# Substitutions in a nanobody against a Spirochaetota transcriptional regulator

The target is a transcriptional regulator from unclassified Spirochaetota.

Target sequence: MKKVEAVIRPSSLQRIKTELSSLGIHGITVLEAGGYARQRGHKELYKGKEYDAELIPKLMIMLVTKDDMVGKIVEKISEVCYSGEIGDGKIFISPIEDVYRIRTKENGEQAL

Starting nanobody, numbered sequentially along its chain: QVQLVETGGGLVQAGGSLRLSCAASGNVYNIILMGWYRQAPGKQRELVAAITESGLPDYADSVQGRFTISRDNAKNAVYLQMNSLTPEDTAVYFCNADMNDPEDPFRLYDYWGQGTQVTVSS

Predicted structure:
Amino acid sequence: MKKVEAVIRPSSLQRIKTELSSLGIHGITVLEAGGYARQRGHKELYKGKEYDAELIPKLMIMLVTKDDMVGKIVEKISEVCYSGEIGDGKIFISPIEDVYRIRTKENGEQAL
Amino acid sequence: QVQLVETGGGLVQAGGSLRLSCAASGNVYNIILMGWYRQAPGKQRELVAAITESGLPDYADSVQGRFTISRDNAKNAVYLQMNSLTPEDTAVYFCNADMNDPEDPFRLYDYWGQGTQVTVSS
């Protein structure tokens, strides 16, 4: 099992949900996040606007899936989020030792 | 069990302004994202603007600088101030909200309003 975490623009959420649903992925968690990185302090980076230390709006989506689904999920999220510009986001993939469904006391892939 | 109700649509002349409002009612919990989408006849639904729980906005390029999204978390409401309207802004505008299930962090519910017509005459 793998955890997939993606830091994305808020505007990408609906398309990501649609594409993941087409793969049979319906369970995702969404958290608000602030992007605080390379855009800070670079006034010439953005069309004449003064750019200060404000956070850039981001969402983190999280899901846990079977190992054989990870490649398809990464491909779909990448396709939706790609613009070629700074801020397209990142996808983090990590192993998950176990998943425990509290209500049913199921664990492992059955708890997905 | 959550309903979104839009108000504020109507007919306006080009160059005019409208303010859309949408409130969520029912079993409302933590709304991660609220937004406005629009659909013109024969076109796909497209994002207009979205706003995070903390009030950070994200706009479509076509409305940047003309439209302002805002949010009142105490009322579970989202607003869209639309200025400098053109006939190309004519569409049905839909309110949208995404919220986590408070009992299952792997469930995300999205809700949509019925839509409100905005018509911009030349």

All structures and binding changes here are computed predictions, not laboratory measurements.

## Asn100→Asp

How would you classify the effect of Asn100→Asp, in the binder's CDR3, on affinity: enhancing, neutral or detrimental?

Result: Predicted to be detrimental.

The substitution replaces a neutral amide with a negative charge of similar size. Neither this mutant nor the starting design is placed reliably on the target, so contacts cannot explain the decline. The starting design remains the parent sequence, on which the next mutant is built.

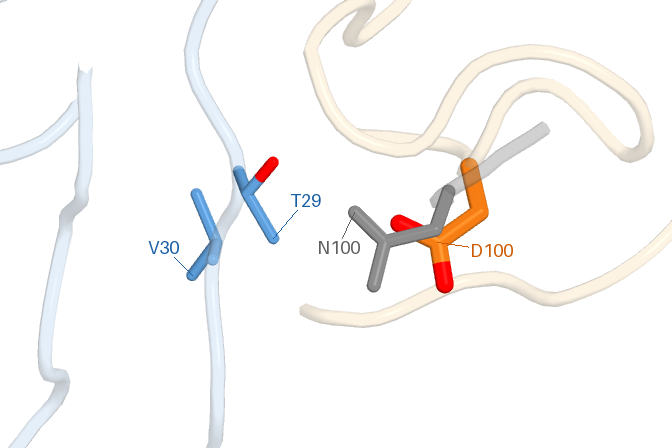
Asn100→Asp, with the old side chain in gray, the new one in orange, and target Thr29 and Val30 in blue. Each close-up shows one of several predicted models, with close polar atoms joined by dashes; the text counts only contacts that most of the models share.

## Asp98→Phe

In what direction, if any, would Asp98→Phe in CDR3 move binding?

Result: Sharply upward, in the prediction.

The binder now takes a defined position, with Phe98 resting against Leu13, Gln14 and Lys17 on a target helix. An aromatic ring can cover leucine and the carbon stems of glutamine and lysine, whereas aspartate would probably be costly to bury there. Phe98 enters the parent sequence.

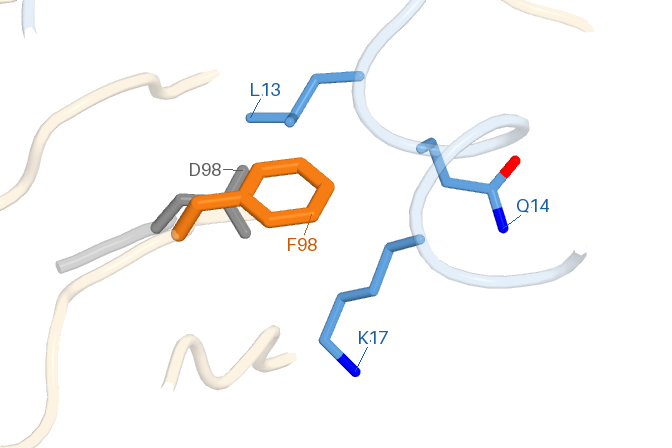
Asp98→Phe with target Leu13, Gln14 and Lys17.

## Phe106→Trp

Weaker or stronger: the binder with Phe106→Trp in CDR3?

Result: Neither; predicted binding is about the same.

Both residues form a backbone-to-backbone hydrogen bond with target Ile28 and lie against target Met62. The larger ring trades target Thr29 for Leu63 and Val64, while binder Asn100 gains a hydrogen bond to the backbone of target Val30. These changes bring no clear net benefit, and Phe106 stays.

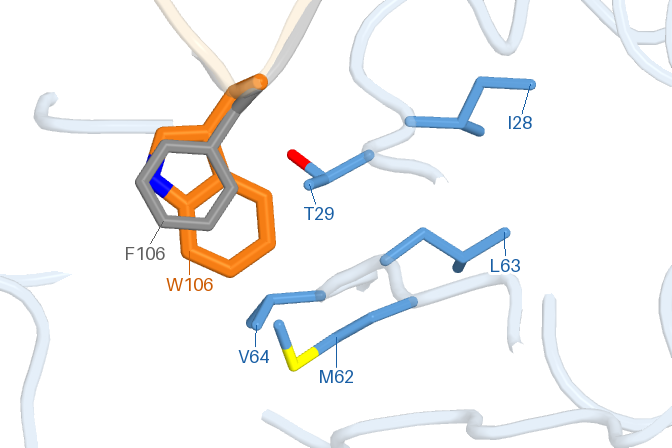
Phe106→Trp with target Ile28, Thr29, Met62, Leu63 and Val64.

## Asp110→Tyr

Could you tell me whether Asp110→Tyr in CDR3 tends to improve or spoil binding?

Result: It is expected to spoil it.

Asp110 lies against target Lys17 and forms a salt bridge with it. Tyrosine contacts target Gln14 instead, and binder Leu56 picks up target Leu55. The new packing apparently fails to repay the lost charge pair, so Asp110 is kept.

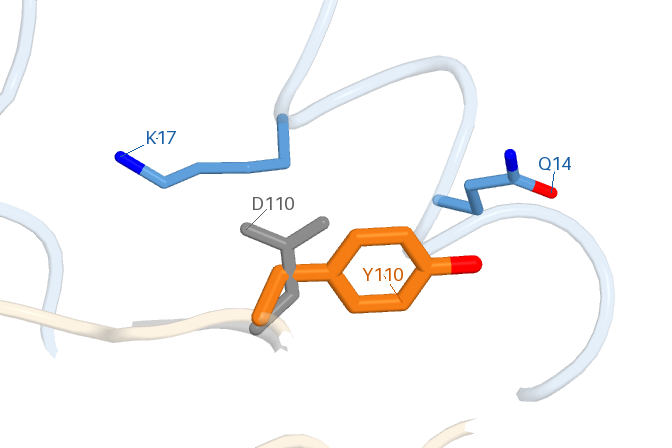
Asp110→Tyr with target Gln14 and Lys17.

## Phe98→Asp and Arg107→Tyr

Are the CDR3 substitutions Phe98→Asp and Arg107→Tyr together enhancing, neutral or detrimental?

Result: Severely detrimental to predicted affinity.

In the parent sequence, Phe98 covers target Leu13, Gln14 and Lys17, while Arg107 only grazes target His26 and Ile28. The mutant has no dependable placement. Losing the ring is the likely cause, given what Asp98→Phe does alone, although position 107 may contribute. Neither substitution is retained.

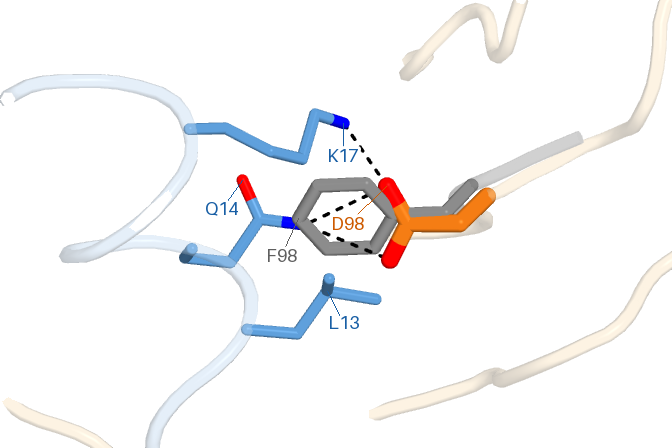
Phe98→Asp with target Leu13, Gln14 and Lys17.

## Leu56→Phe and Leu108→Glu

Which way, if any, would binding move with Leu56→Phe in CDR2 and Leu108→Glu in CDR3?

Result: Steeply downward, as modelled.

Before the change, Leu56 meets target Pro57, and Leu108 nestles among target Leu13, Lys17, Ile28 and Val30. Afterward, the binder's position is uncertain. A carboxylate plausibly suits that largely hydrophobic patch poorly, even with a lysine nearby, but its effect cannot be separated from the added bulk at 56. Both leucines stay.

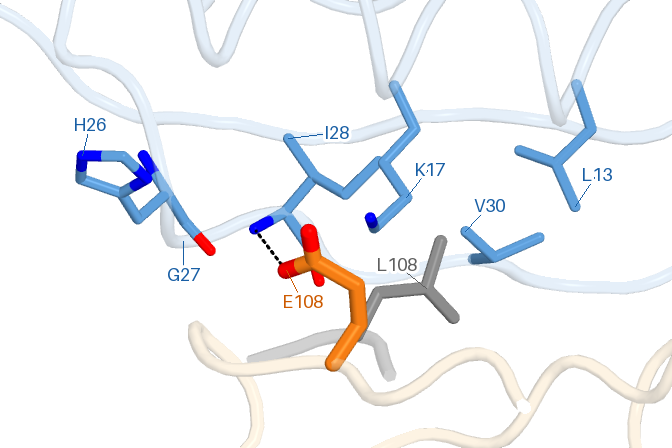
Leu108→Glu with target Leu13, Lys17, His26, Gly27, Ile28 and Val30.

## Leu33→Phe and Leu108→Tyr

Weaker or stronger: the mutant with Leu33→Phe in CDR1 and Leu108→Tyr in CDR3?

Result: Predicted to be much weaker.

Leu33 sits against target Pro10 and Leu13, and Leu108 reaches both the target's helix and its Ile28 and Val30. With aromatic rings at both positions, no convincing complex emerges. Either ring might crowd a space that fits leucine, and this pair cannot tell us which. The parent sequence is unchanged.

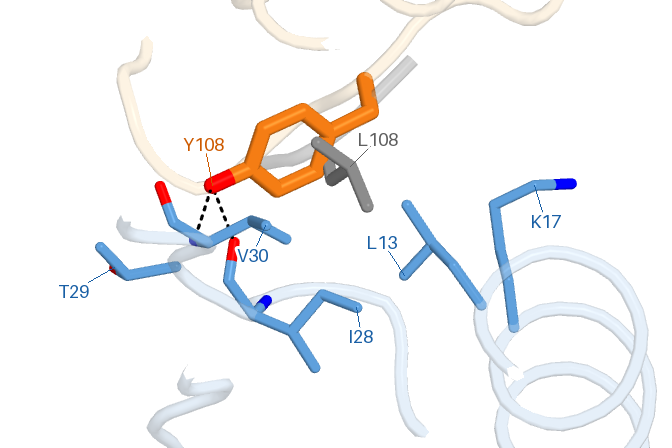
Leu108→Tyr with target Leu13, Lys17, Ile28, Thr29 and Val30.

## Tyr29→Ala

Would you expect Tyr29→Ala in CDR1 to improve or spoil binding?

Result: It seems to do neither in the prediction.

Neither side chain makes lasting contact with the target, which probably explains why removing a whole ring matters so little. Binder Phe106 loses its contact with target Thr29 at no evident cost. The parent sequence keeps Tyr29.

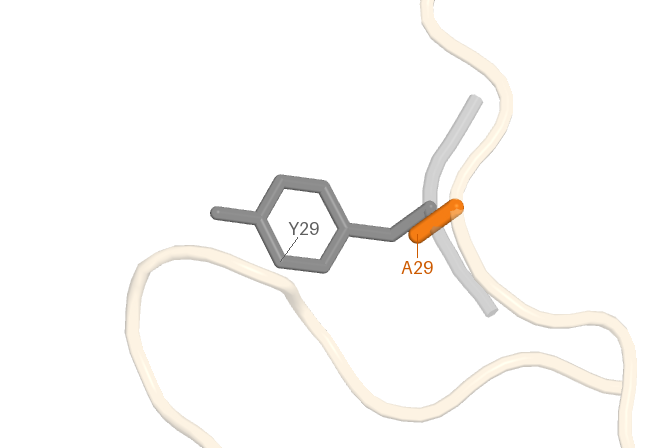
Tyr29→Ala, with no target residue near enough to draw.

## Asn100→Leu

Classify Asn100→Leu in CDR3: enhancing, neutral or detrimental?

Result: Enhancing for computed affinity.

Leucine, like asparagine, only brushes target Ile28, Thr29 and Val30, so its own contacts do not explain the gain. Binder Phe106, however, now also packs against target Ile28. A nonpolar residue may help the loop settle beside this rather hydrophobic stretch, which would fit the earlier decline with aspartate. Leu100 is carried forward.

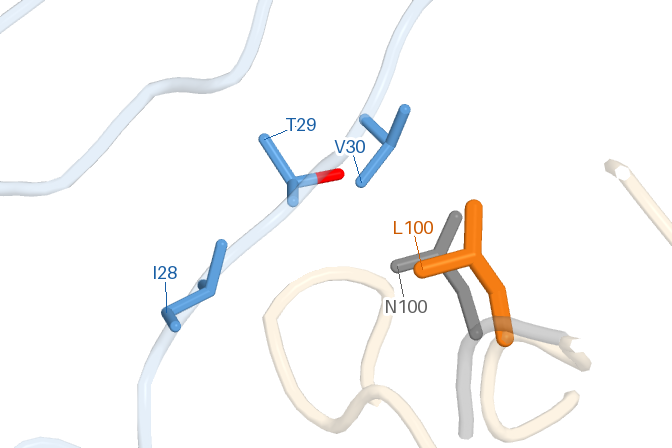
Asn100→Leu with target Ile28, Thr29 and Val30.

## Glu53→Gln and Asp58→Glu

In what direction, if any, would Glu53→Gln and Asp58→Glu, both in CDR2, move binding?

Result: Upward, according to the prediction.

Position 53 gives up a hydrogen bond from its backbone to target Glu32 and keeps only a faint contact, but losing its negative charge may ease repulsion. Glu58 preserves the hydrogen bonds that Asp58 makes to the backbone and side chain of target Ser11, while its packing shifts from target Pro10 to Ser11. Neither substitution can be credited alone, and both join the parent sequence.

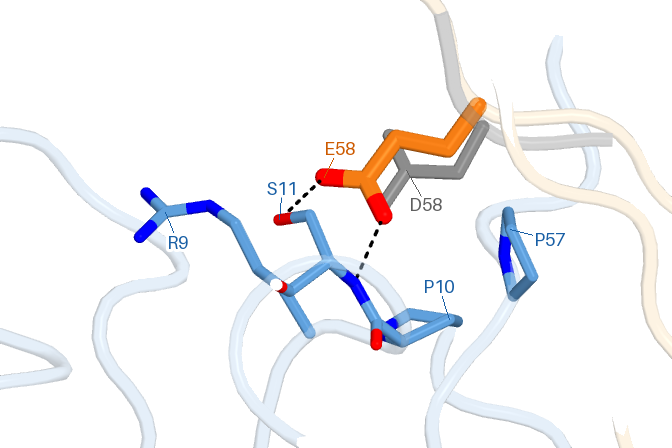
Asp58→Glu with target Arg9, Pro10, Ser11 and Pro57.

## Thr52→Lys

Weaker or stronger: the binder with Thr52→Lys in CDR2?

Result: Weaker, as computed.

Thr52 rests against target Glu32 and hydrogen-bonds to it. Lysine makes a salt bridge there, reaches target Pro10, Pro57 and Leu59, and hydrogen-bonds to the backbone of target Ala33 and Lys58. Yet binder Ser54 loses its backbone and side-chain hydrogen bonds to Glu32. The compact network of small residues seems worth more than the reach of a flexible lysine, and Thr52 stays.

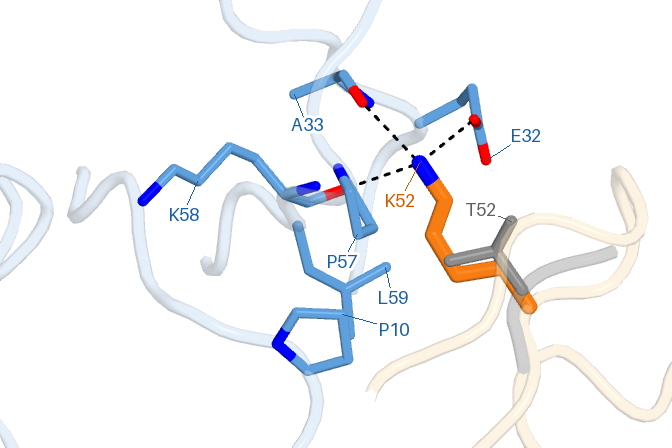
Thr52→Lys with target Pro10, Glu32, Ala33, Pro57, Lys58 and Leu59.

## Pro57→Tyr

Can you say whether Pro57→Tyr in the binder's CDR2 tends to improve or spoil binding?

Result: It tends to spoil predicted binding.

Both side chains merely skim the target's own Pro57, so the contacts offer no explanation. Proline restricts the backbone and may help hold CDR2 in shape. The parent sequence retains it.

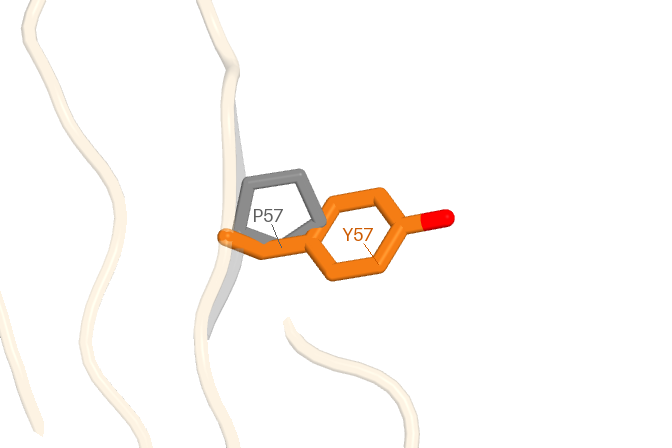
Binder Pro57→Tyr, with no target residue near enough to draw.

## Phe106→Met

Is Phe106→Met in CDR3 enhancing, neutral or detrimental?

Result: Roughly neutral for modelled affinity.

Methionine reproduces the ring's packing against target Gly27, Ile28, Thr29 and Met62, along with the backbone hydrogen bond to Ile28. Taken with the tryptophan mutant, this suggests that the site accepts various large hydrophobic residues, aromatic or not. Phe106 remains.

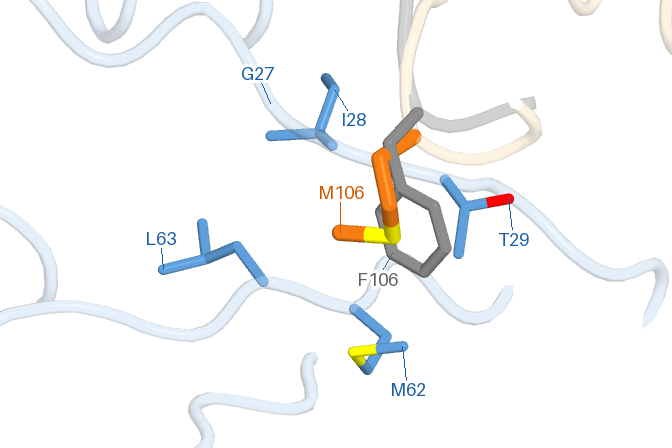
Phe106→Met with target Gly27, Ile28, Thr29, Met62 and Leu63.

## Arg107→Tyr

Which way, if any, would Arg107→Tyr in CDR3 move binding on its own?

Result: Downward, in the prediction.

Arginine hardly meets target Ile28, whereas tyrosine settles against target His26 and Gly27. Meanwhile, binder Phe106 loses its packing with target Gly27 and Ile28, and binder Leu108 loses target Lys17. The ring appears to gain its contacts at its neighbors' expense, so Arg107 is kept.

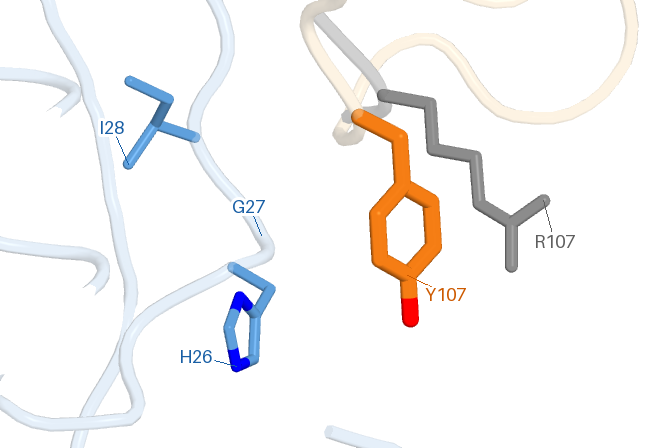
Arg107→Tyr with target His26, Gly27 and Ile28.

## Leu100→Asp

Weaker or stronger: the mutant with Leu100→Asp in CDR3?

Result: Expected to be far weaker.

Leucine's light touch on target Thr29 and Val30 disappears, and binder Phe106 no longer packs against target Ile28. These changes look small for so large a decline; the charge may be poorly accommodated or may unsettle the loop. Across the mutants at this position, leucine outperforms asparagine, which outperforms aspartate. Leu100 stays.

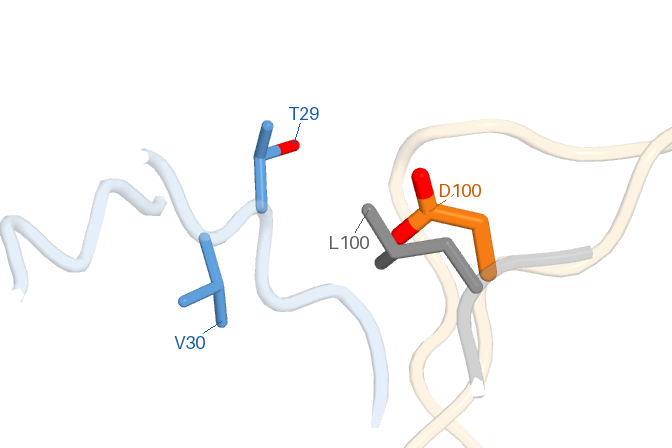
Leu100→Asp with target Thr29 and Val30.

## Leu56→Val and Pro57→Ile

Would you say that Leu56→Val and Pro57→Ile, together in CDR2, improve or spoil binding?

Result: They are predicted to spoil it.

Leu56 lies against target Leu55 and Pro57, while the shorter valine only grazes target Glu32. Isoleucine loses the binder proline's faint contact with target Pro57. Shorter reach, altered loop shape or both could be responsible. Neither substitution is adopted.

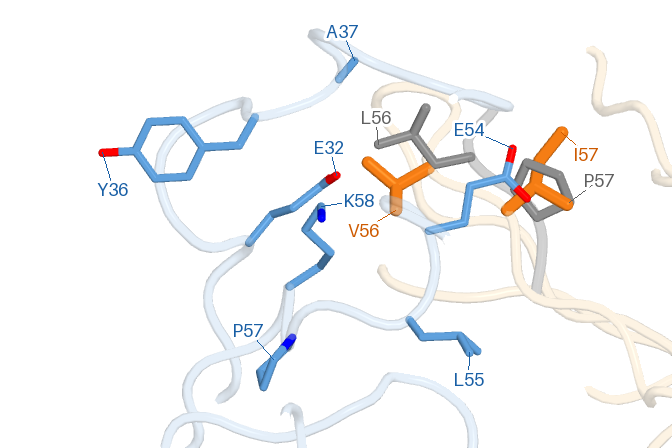
Leu56→Val and Pro57→Ile with target residues including Glu32, Leu55 and Pro57.

## The final design

The best design carries Glu53→Gln, Asp58→Glu, Asp98→Phe and Asn100→Leu. Its predicted binding is far better than that of the starting nanobody, and its interface is modelled with moderate confidence.

Final sequence: QVQLVETGGGLVQAGGSLRLSCAASGNVYNIILMGWYRQAPGKQRELVAAITQSGLPEYADSVQGRFTISRDNAKNAVYLQMNSLTPEDTAVYFCNAFMLDPEDPFRLYDYWGQGTQVTVSS

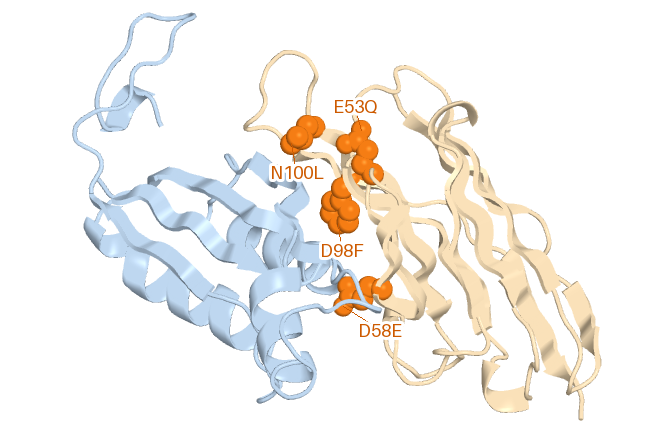
The final complex, with the target in pale blue, the binder in pale orange, and side chains that differ from the start as orange spheres.

## What this target wants from a binder

The predictions favor hydrophobic cover over target Leu13, Gln14 and Lys17 and the neighboring Ile28 and Val30. Binder Phe98 has the clearest support. Leu33 and Leu108 pack in the same region, though they are tested only in double mutants. At the edge of the contact, position 100 does best with leucine. Position 106 accepts phenylalanine, tryptophan or methionine, each touching target Met62 and keeping the backbone hydrogen bond to target Ile28.

Around this core, the predictions favor matched polar partners: binder Asp110 with target Lys17, the small hydroxyl-bearing Thr52 and Ser54 with target Glu32, and Glu58, introduced alongside Gln53, with target Ser11. They also favor keeping the binder's Pro57 and, less certainly, Leu56.

They argue against aspartate at 98 or 100 and against giving up the salt bridge at 110, and they suggest caution with charge or extra bulk at 108. Added contacts are not enough: Lys52 and Tyr107 each touch more of the target, yet their neighbors lose contacts and predicted binding falls.